Changing a nanobody against a Brassica leucine-rich repeat protein

The starting design is a nanobody modelled against the strands and adjoining loops of its target, a leucine-rich repeat-containing N-terminal plant-type domain-containing protein from Brassica. All structures and effects on binding here come from prediction, and none from a laboratory test.

Target sequence, possibly a single domain: MSYNDFERGVPPEISNCSNLEYLFIIKYNLIGNIPSSLGMLKKVRRINPSDNLLSGNIPDELGNCNSLETFTSGQNQLQGKIPPALGKLKKIQWLELFVNKLSSEILISVWQIQSLTLIIVYNNTLTGEQPVEVTELKHLERLMMFDNRFHGEIPMGLGVNRSLVAVDLIVNSFTGEIRLNLSHGQS

Starting binder: QVQLQESGGGLVQAGGSLRLSCAASGNTFEINIMGWYRQAPGKERELVASINLAGRTKYADSVKGRFTISRDNAKNTVYLQMNSLKPEDTAVYYCAASQFASFDLVISSESFWDYWGQGTQVTVSS

Backbone model:
């Protein structure tokens, strides 16, 4: 591995750091893809490459990061779908993918991740409907999905979710639009 | 857990300057965004200034040009340099920190700030 390759992107060889718990590489002008080799990091708890120029798809192999608690990759140029393989993550609490070029629908395996407390995906091109399973995420506190292309009706049970502190779904294509600003004050 | 400790408050004459500091301790790798709120007597608490790890800042309109927020990431400390102070700046100033990465969401609501200091009094006499 050369230093020139490292300066252009996230080096795939970071997977050799098998005890790594935290990967924070914010605002380094990194280009290229998130390497699939990151899936080899079995002890990583938090991954945050936000504020870079990362592109391409989020690799399915991140679903193999068994200890992952937060995945934050906001303000990049990531494209494609949120991988359904993330549904394998049993400890993930935060999914922060705001301001990217993500597309397609969020598949049911992601909506069924019971450990999620925070989903922040605003300013993408995500589509699809919100399945009733979103109302069953009993630990979900924040759901920020504004400025996307979601459509369909908002599941009515969402308003009774006791854990929700903040919901923002505006600037989408929902039918029968209902504005849900569920704030319980400051904690 | 994270603990925030403010310092630098006090009494100053109008036109004067103060520099507030806030040191974070504990699990400081959790901190993404830091900022300052203030609460004047009889008023709601308001965001004064905020700064993220990348150095992006936001100021309340009432303090633009007079206050400067800065941050030493190695020391996990945020500073508020307050110049040209006015009696209207009299308030309890609170340091706050957030784990969340979305700058725009965090500055939009107090509910996105995870940790708060105990506050330090700033009094500006005429």
């Amino acid at each position: 591995m050369s230093y020139n390759d490292f300066e252009r992107g996230v080096p795939p060889e970071i997977s050799n750091c098998s005890n790594l718990e935290y990967l924070f590489i914010i605002k380094y002008n990194l280009i290229g893809n998130i390497p699939s080799s990151l899936g080899m990091l079995k002890k990583v708890r938090r991954i945050n490459p936000s504020d870079n120029l990362l592109s391409g798809n989020i690799p399915d192999e991140l679903g193999n990061c068994n200890s992952l608690e937060t995945f934050t990759s906001g303000q990049n140029q990531l494209q494609g779908k949120i991988p359904p393989a993330l549904g394998k993550l049993k400890k993930i609490q935060w999914l922060e993918l705001f301001v990217n070029k993500l597309s397609s629908e969020i598949l049911i395996s992601v909506w069924q991740i019971q450990s999620l407390t925070l989903i922040i995906v605003y300013n993408n091109t995500l589509t699809g409907e919100q399945p009733v399973e979103v109302t069953e995420l009993k630990h979900l506190e924040r759901l920020m999905m504004f400025d996307n292309r979601f459509h369909g009706e908002i599941p009515m049970g969402l308003g009774v979710n006791r854990s929700l502190v903040a919901v923002d779904l505006i600037v989408n294509s929902f039918t029968g639009e209902i504005r849900l600003n569920l704030s319980h004050g400051q904690s | 857990q994270v603990q925030l400790q403010e310092s630098g408050g006090g009494l100053v004459q109008a036109g004067g300057s103060l520099r507030l500091s806030c040191a974070a301790s504990g699990n400081t790798f959790e901190i993404n965004i830091m900022g300052w709120y203030r609460q004047a007597p009889g008023k709601e608490r308001e965001l004064v200034a905020s700064i993220n790890l990348a150095g992006r800042t936001k100021y309340a309109d009432s303090v633009k040009g007079r206050f400067t927020i800065s941050r030493d990431n190695a020391k996990n400390t945020v500073y508020l340099q307050m110049n040209s102070l006015k009696p209207e700046d009299t308030a309890v100033y609170y340091c706050a920190a957030s784990q969340f990465a979305s700058f725009d969401l965090v500055i939009s609501s107090e509910s996105f700030w995870d940790y708060w200091g105990q506050g330090t009094q700033v009094t500006v006499s005429s």

Numbering is sequential along each chain, with no antibody scheme. Target residues are marked as such, and all others are the binder's.

CDR3 makes most of the contacts, with Gln99 through Ser102 lying across target Trp94, Glu96 and Phe98, Leu105 on a hydrophobic patch, and Ser111 and Phe112 at target Arg142. In CDR1, Phe29 touches target Tyr22, and in CDR2, Ala54 meets target Lys27.

1. Problem: Ala54 rests on target Lys27 and hydrogen-bonds to it through the backbone. In CDR3, Asp104 grazes target Tyr122 and Phe112 leans on target Arg142. Should p.Ala54Gly/p.Asp104Glu/p.Phe112Tyr bind worse than the starting design? Solution: Yes, it is predicted to bind far worse. No reliable pose emerges, so there are no contacts to show which change is responsible.

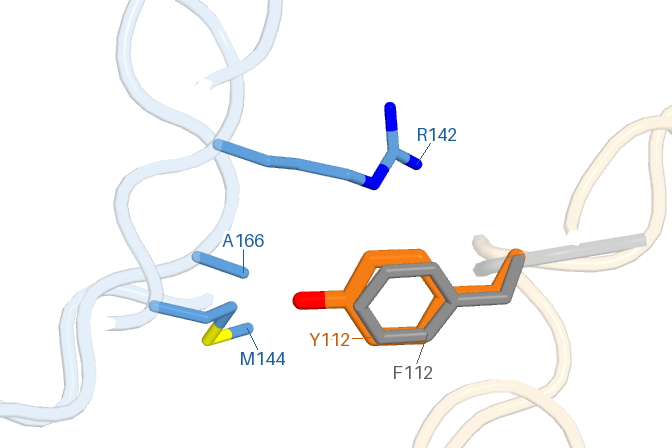
The p.Phe112Tyr change is overlaid on the earlier pose near target Arg142, Met144 and Ala166, with the old side chain gray, the new one orange and target residues blue. Dashes in these pictures mark polar contacts in a single prediction; only those that persist from model to model count as bonds in the text.

2. Problem: Ala101 touches target Phe98 and makes a backbone hydrogen bond to target Glu96. Phe29 and Ala54 hold their starting contacts, and Glu110 in CDR3 has no lasting partner. Is p.Phe29Leu/p.Ala54Gln/p.Ala101Ile/p.Glu110Asp expected to increase affinity? Solution: No, a large decrease is expected, with no dependable placement. Larger side chains at either alanine may crowd a close approach by the backbone.

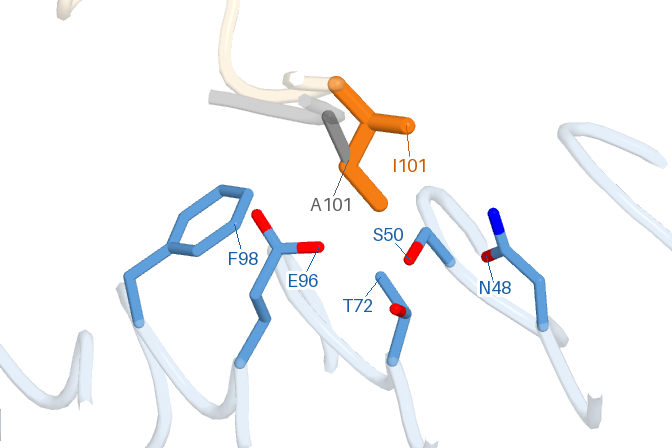
The p.Ala101Ile change is overlaid on the earlier pose near target Glu96 and Phe98.

3. Problem: Leu105 nestles against target Ile120, Tyr122, Met144 and Phe146, while Ala54 sits at target Lys27. Would you expect p.Ala54Leu/p.Leu105Ser to loosen the binder's hold? Solution: Yes, the predicted hold loosens greatly, and the pose becomes uncertain. Small, polar serine probably covers the hydrophobic patch poorly, though Leu54 may also cost something.

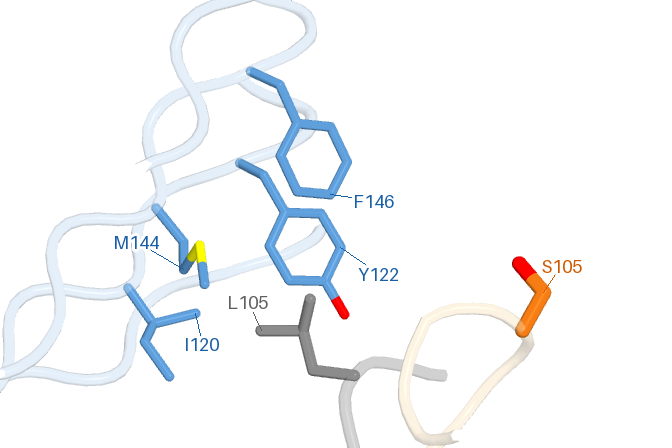
The p.Leu105Ser change is overlaid on the earlier pose beside target Ile120, Tyr122, Met144 and Phe146.

4. Problem: Gln99 lies against target Trp94, and Val106, also in CDR3, makes no consistent contact. Is p.Gln99Glu/p.Val106Gly deleterious to binding? Solution: Yes, it is predicted to be severely so, leaving no trustworthy pose. The added negative charge may be unwelcome, or glycine may make the loop too flexible.

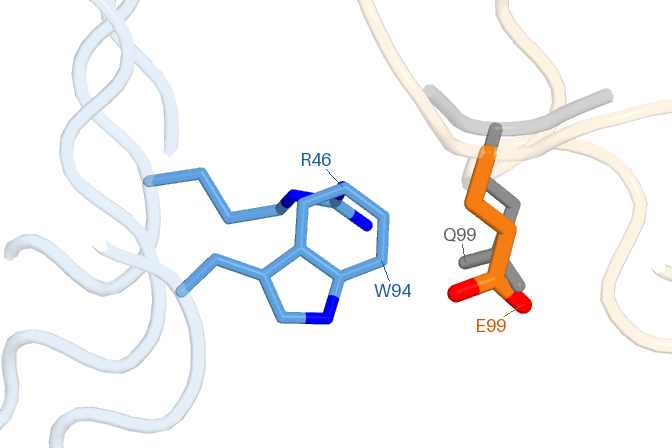
The p.Gln99Glu change is shown with target Arg46 and Trp94.

5. Problem: Phe29 touches target Tyr22, and Phe100 sits among target Trp94, Leu118 and Arg142. As we decide what to keep, should p.Phe29Trp/p.Phe100Ile bind worse than the start? Solution: No, predicted binding is about the same, and the starting design stays. Trp29 still meets target Tyr22, while Ile100 keeps target Leu118 and Arg142 but loses Trp94. Both sites seem to tolerate some hydrophobic exchange, unless the effects cancel.

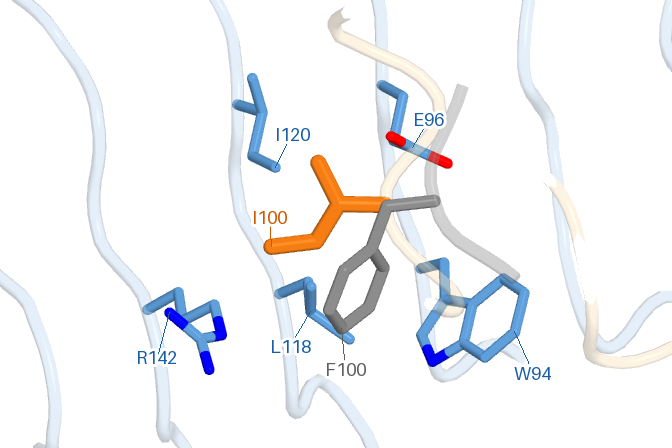
The p.Phe100Ile change is shown with target Trp94, Leu118 and Arg142.

6. Problem: Ala54 adjoins target Lys27, and Leu105 covers the patch around target Met144. Is p.Ala54Trp/p.Leu105Tyr expected to raise affinity? Solution: No, a steep fall is expected, and the model finds no convincing pose. Either large ring could be too bulky for its site.

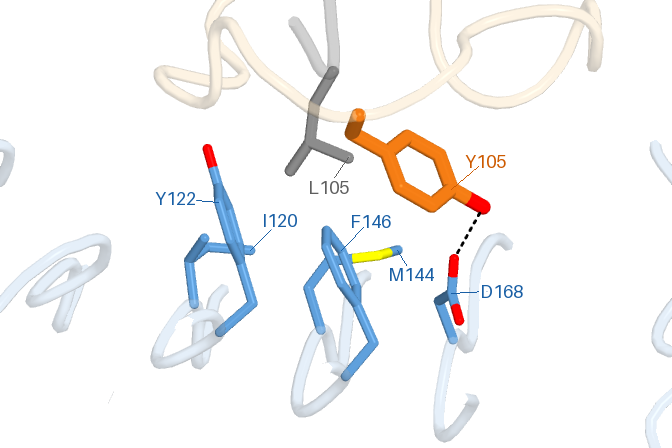
The p.Leu105Tyr change is shown with target Ile120, Tyr122, Met144 and Phe146.

7. Problem: Phe100 contacts target Trp94, Leu118 and Arg142, Phe112 reaches only target Arg142, and Ser109 in CDR3 has no regular partner. Would you expect p.Phe100Leu/p.Ser109Tyr/p.Phe112Trp to weaken the hold? Solution: No, the predicted hold tightens, and this becomes the best design so far. Trp112 spreads over target Ile120, Arg142, Met144 and Ala166. Leu100 meets target Trp94, Glu96 and Leu118, Tyr109 finds no steady partner, and Ser111 loses its backbone hydrogen bond to target Arg142. The broader hydrophobic cover from tryptophan is a plausible source of the gain, though it is not tested alone.

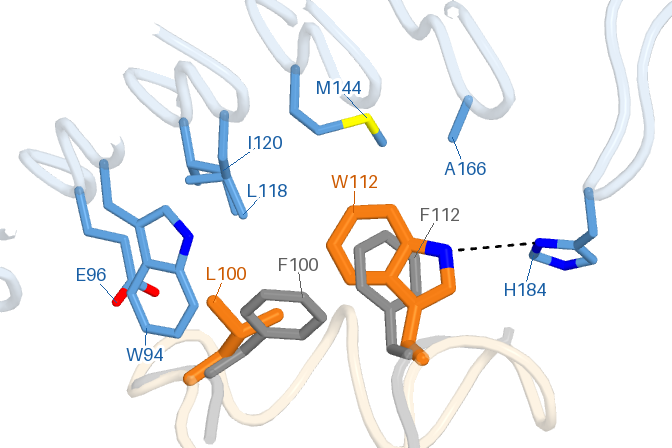
The p.Phe100Leu/p.Phe112Trp changes are shown with target Trp94, Leu118, Ile120, Met144 and Ala166.

8. Problem: Phe29 now just brushes target Phe24, and Trp112 covers target Arg142 and its hydrophobic neighbors. Is p.Phe29Trp/p.Trp112Asp deleterious? Solution: Yes, it is predicted to bind worse than mutant 7. Trp29 contacts target Tyr22 and Phe24, and Asp112 forms a salt bridge with target Arg142, while nearby hydrogen bonds rearrange. The charge pair apparently cannot repay the lost hydrophobic cover.

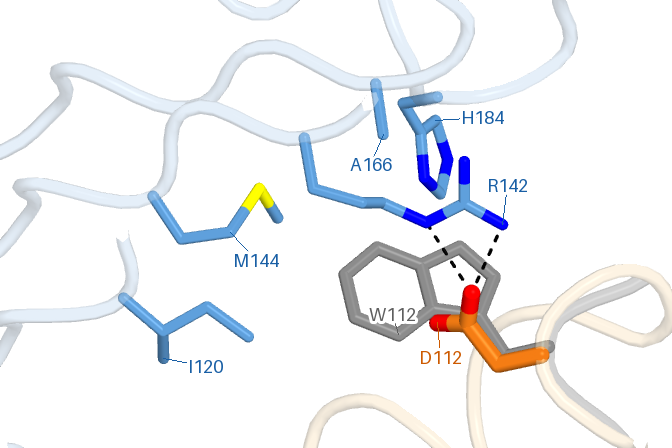
The p.Trp112Asp change is shown with target Ile120, Arg142, Met144 and Ala166.

9. Problem: Leu105 still occupies its hydrophobic patch, and Ser111 skims target Arg142. Should p.Leu105Asn/p.Ser111Ala bind worse than the best design so far? Solution: Yes, far worse by prediction. Ala111 makes a backbone hydrogen bond to target Arg142, but Asn105 has no stable contact. Asparagine is close to leucine in size, so its polarity is the likely trouble.

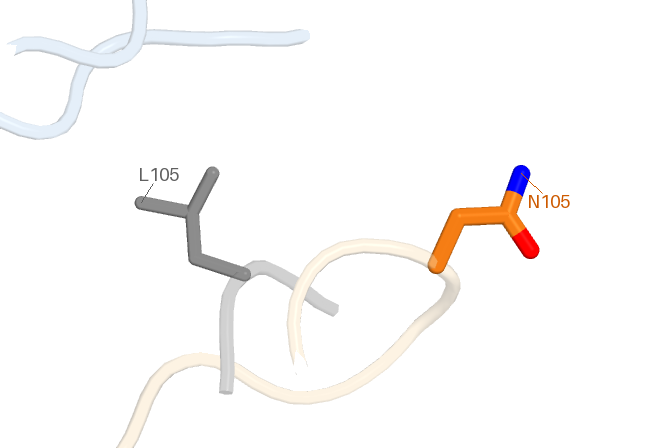
The p.Leu105Asn change is shown with the old binder overlaid on the new pose, with no target residue near enough to draw.

10. Problem: Ala54 touches target Lys27 and Asp51, Gln99 rests on target Trp94, Leu100 meets target Trp94, Glu96 and Leu118, and Asp104 has no settled contact. Is p.Ala54Gly/p.Gln99Arg/p.Leu100Phe/p.Asp104Arg expected to increase affinity? Solution: Yes, an increase is expected, and all these changes carry forward. Arg104 lies along target Tyr122 and Phe146, hydrogen-bonds to target Asn123 and forms a salt bridge with target Asp147. Arg99 keeps target Trp94, and Phe100 regains its original partners. Gly54 makes only light contact, but Asn52 gains a hydrogen bond and Arg56 a salt bridge to target Asp51. Ser102 trades its hydrogen bonds with target Glu96 for one with Tyr122. Better charge pairing probably helps, although no single change can be credited.

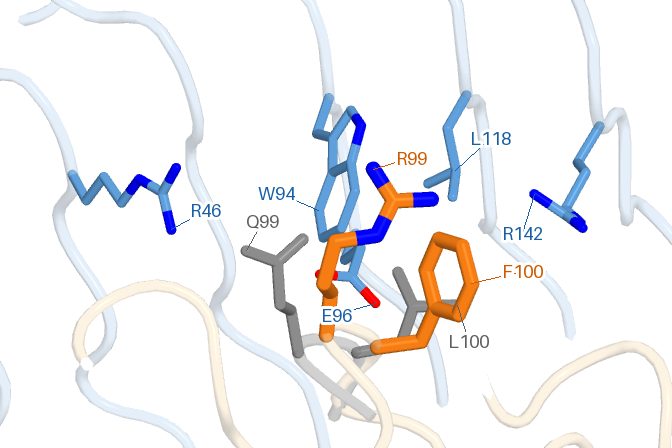
The p.Leu100Phe/p.Gln99Arg changes are shown with target Trp94, Leu118 and Arg142.

11. Problem: Phe29 touches target Tyr22, Arg104 pairs with target Asp147, Tyr109 now reaches target His184, and Val106 remains unengaged. Would you expect p.Phe29Asp/p.Arg104Asp/p.Val106Gly/p.Tyr109Gly to loosen the hold? Solution: Yes, the modelled hold is much weaker than that of mutant 10. Asp29 and Asp104 merely graze the target, neither glycine keeps a contact, and Leu105 slips off target Ile120. Losing the salt bridge and the aromatic contacts probably hurts, and the glycines may slacken CDR3.

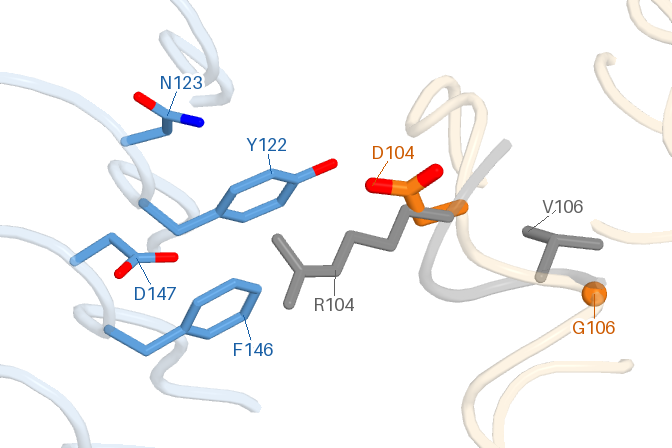
The p.Arg104Asp/p.Val106Gly changes are shown with target Tyr122, Asn123, Phe146 and Asp147.

12. Problem: Phe29 rests on target Tyr22, and Ile107 in CDR3 has no persistent contact. Is p.Phe29Ile/p.Ile107Leu deleterious? Solution: No, it is predicted to be advantageous and becomes the best design so far. Ile29 contacts both target Tyr22 and Phe24, and Leu53 also settles on target Phe24. The compact, branched side chain may fit these rings better, though Leu107, still without a partner, could act through loop shape.

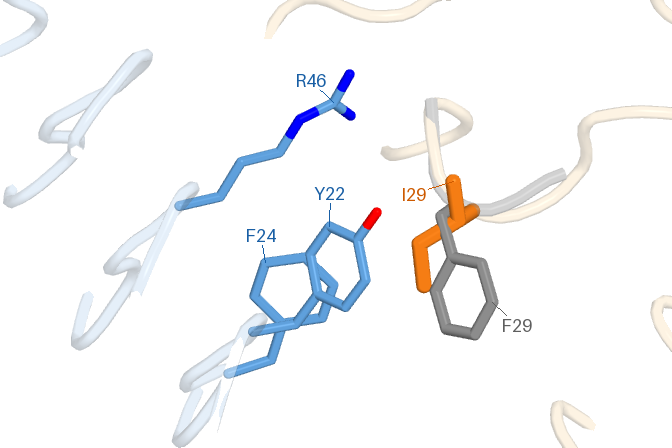
The p.Phe29Ile change is shown with target Tyr22, Phe24 and Arg46.

13. Problem: Ile29 lies on target Tyr22 and Phe24, Gly54 brushes target Ile26 and Lys27, and Tyr109 has no steady contact in this design. Should p.Ile29Thr/p.Gly54Gln/p.Tyr109Asn bind worse than mutant 12? Solution: Yes, predicted binding is far worse, with no secure pose. Threonine offers less hydrophobic surface, and glutamine may not fit at 54, where every residue larger than alanine has accompanied a large predicted loss.

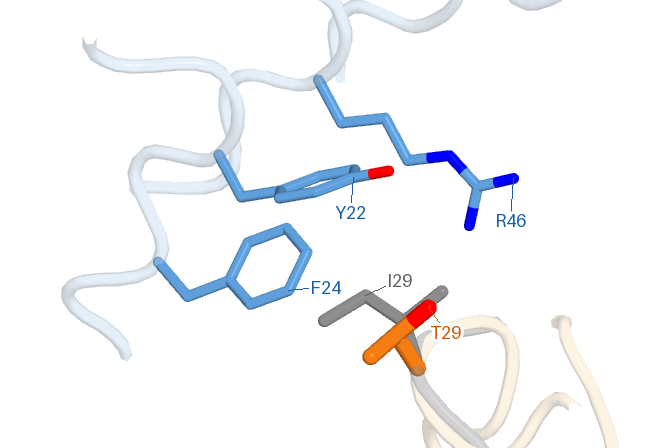
The p.Ile29Thr change is overlaid on the earlier pose near target Tyr22 and Phe24.

14. Problem: Ile29 touches target Tyr22 and Phe24. Arg99 lies on target Trp94, near the like charge of target Arg142, and Phe100 contacts both of those and target Leu118. Is p.Ile29Trp/p.Arg99Phe/p.Phe100Val expected to raise affinity? Solution: No, a large drop is expected, and the placement is unreliable. Since mutant 5 tolerates Trp29, suspicion falls more on CDR3, where valine may be too short or Phe99 ill-fitting.

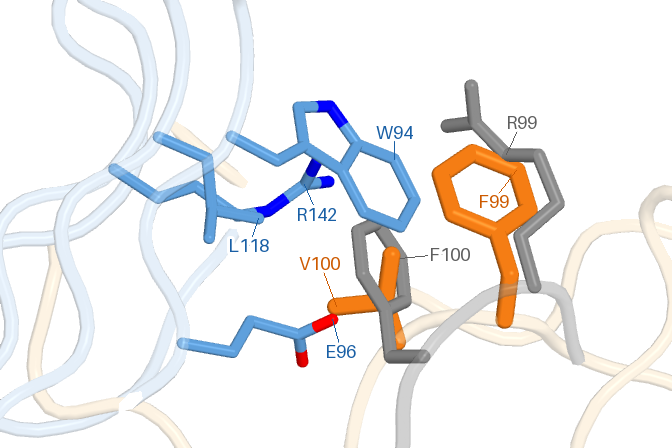
The p.Phe100Val/p.Arg99Phe changes are overlaid on the earlier pose near target Trp94, Leu118 and Arg142.

15. Problem: Ile29 meets target Tyr22 and Phe24, Arg104 pairs with target Asp147, and Leu105 and Trp112 share target Ile120 and Met144. Would you expect p.Ile29Ser/p.Arg104Glu/p.Leu105Asp/p.Trp112Ser to loosen the hold? Solution: Yes, the predicted hold weakens drastically, and no credible pose remains. Stripping hydrophobic side chains while placing negative charge near target Asp147 probably does harm in both ways.

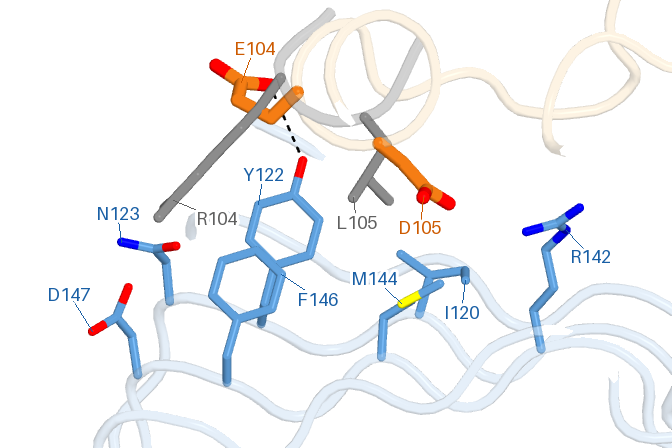
The p.Leu105Asp/p.Arg104Glu changes are shown with target Ile120, Tyr122, Met144, Phe146 and Asp147.

The best design overall is mutant 12, which carries p.Phe29Ile/p.Ala54Gly/p.Gln99Arg/p.Asp104Arg/p.Ile107Leu/p.Ser109Tyr/p.Phe112Trp. It is predicted to bind far better than the start, with a confidently modelled interface.

Final binder: QVQLQESGGGLVQAGGSLRLSCAASGNTIEINIMGWYRQAPGKERELVASINLGGRTKYADSVKGRFTISRDNAKNTVYLQMNSLKPEDTAVYYCAASRFASFRLVLSYESWWDYWGQGTQVTVSS

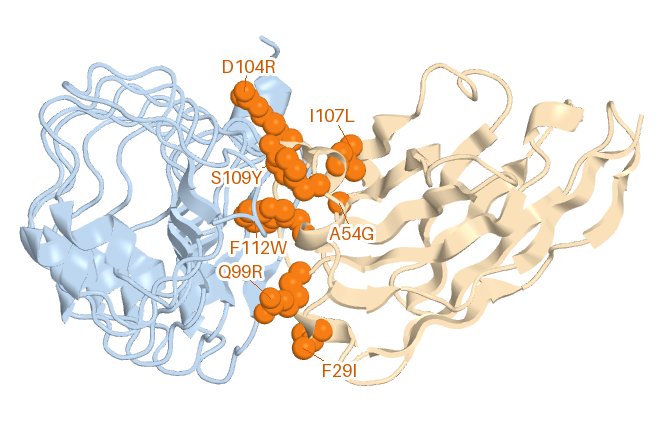
The whole final complex shows the target in pale blue, the binder in pale orange and side chains that differ from the start as orange spheres.

Against this target, the predictions favor a hydrophobic CDR3 center: leucine at 105 and tryptophan at 112 over target Ile120 and Met144, and phenylalanine or leucine at 100 against target Trp94 and Leu118. Ala101 and Ser102 lie between them, hydrogen-bonding to target Glu96 and Tyr122. Around this center, the predictions favor Arg104 facing target Asp147, Asn52 and Arg56 at target Asp51, a long arginine or glutamine at 99 along target Trp94, and isoleucine at 29 on target Tyr22 and Phe24.

They disfavor polar or bulky replacements for Leu105, small polar residues at 29 or 112, acidic residues at 104, anything larger than alanine at 54, and glycine at 106. Because every mutant combines changes, these preferences remain inferences.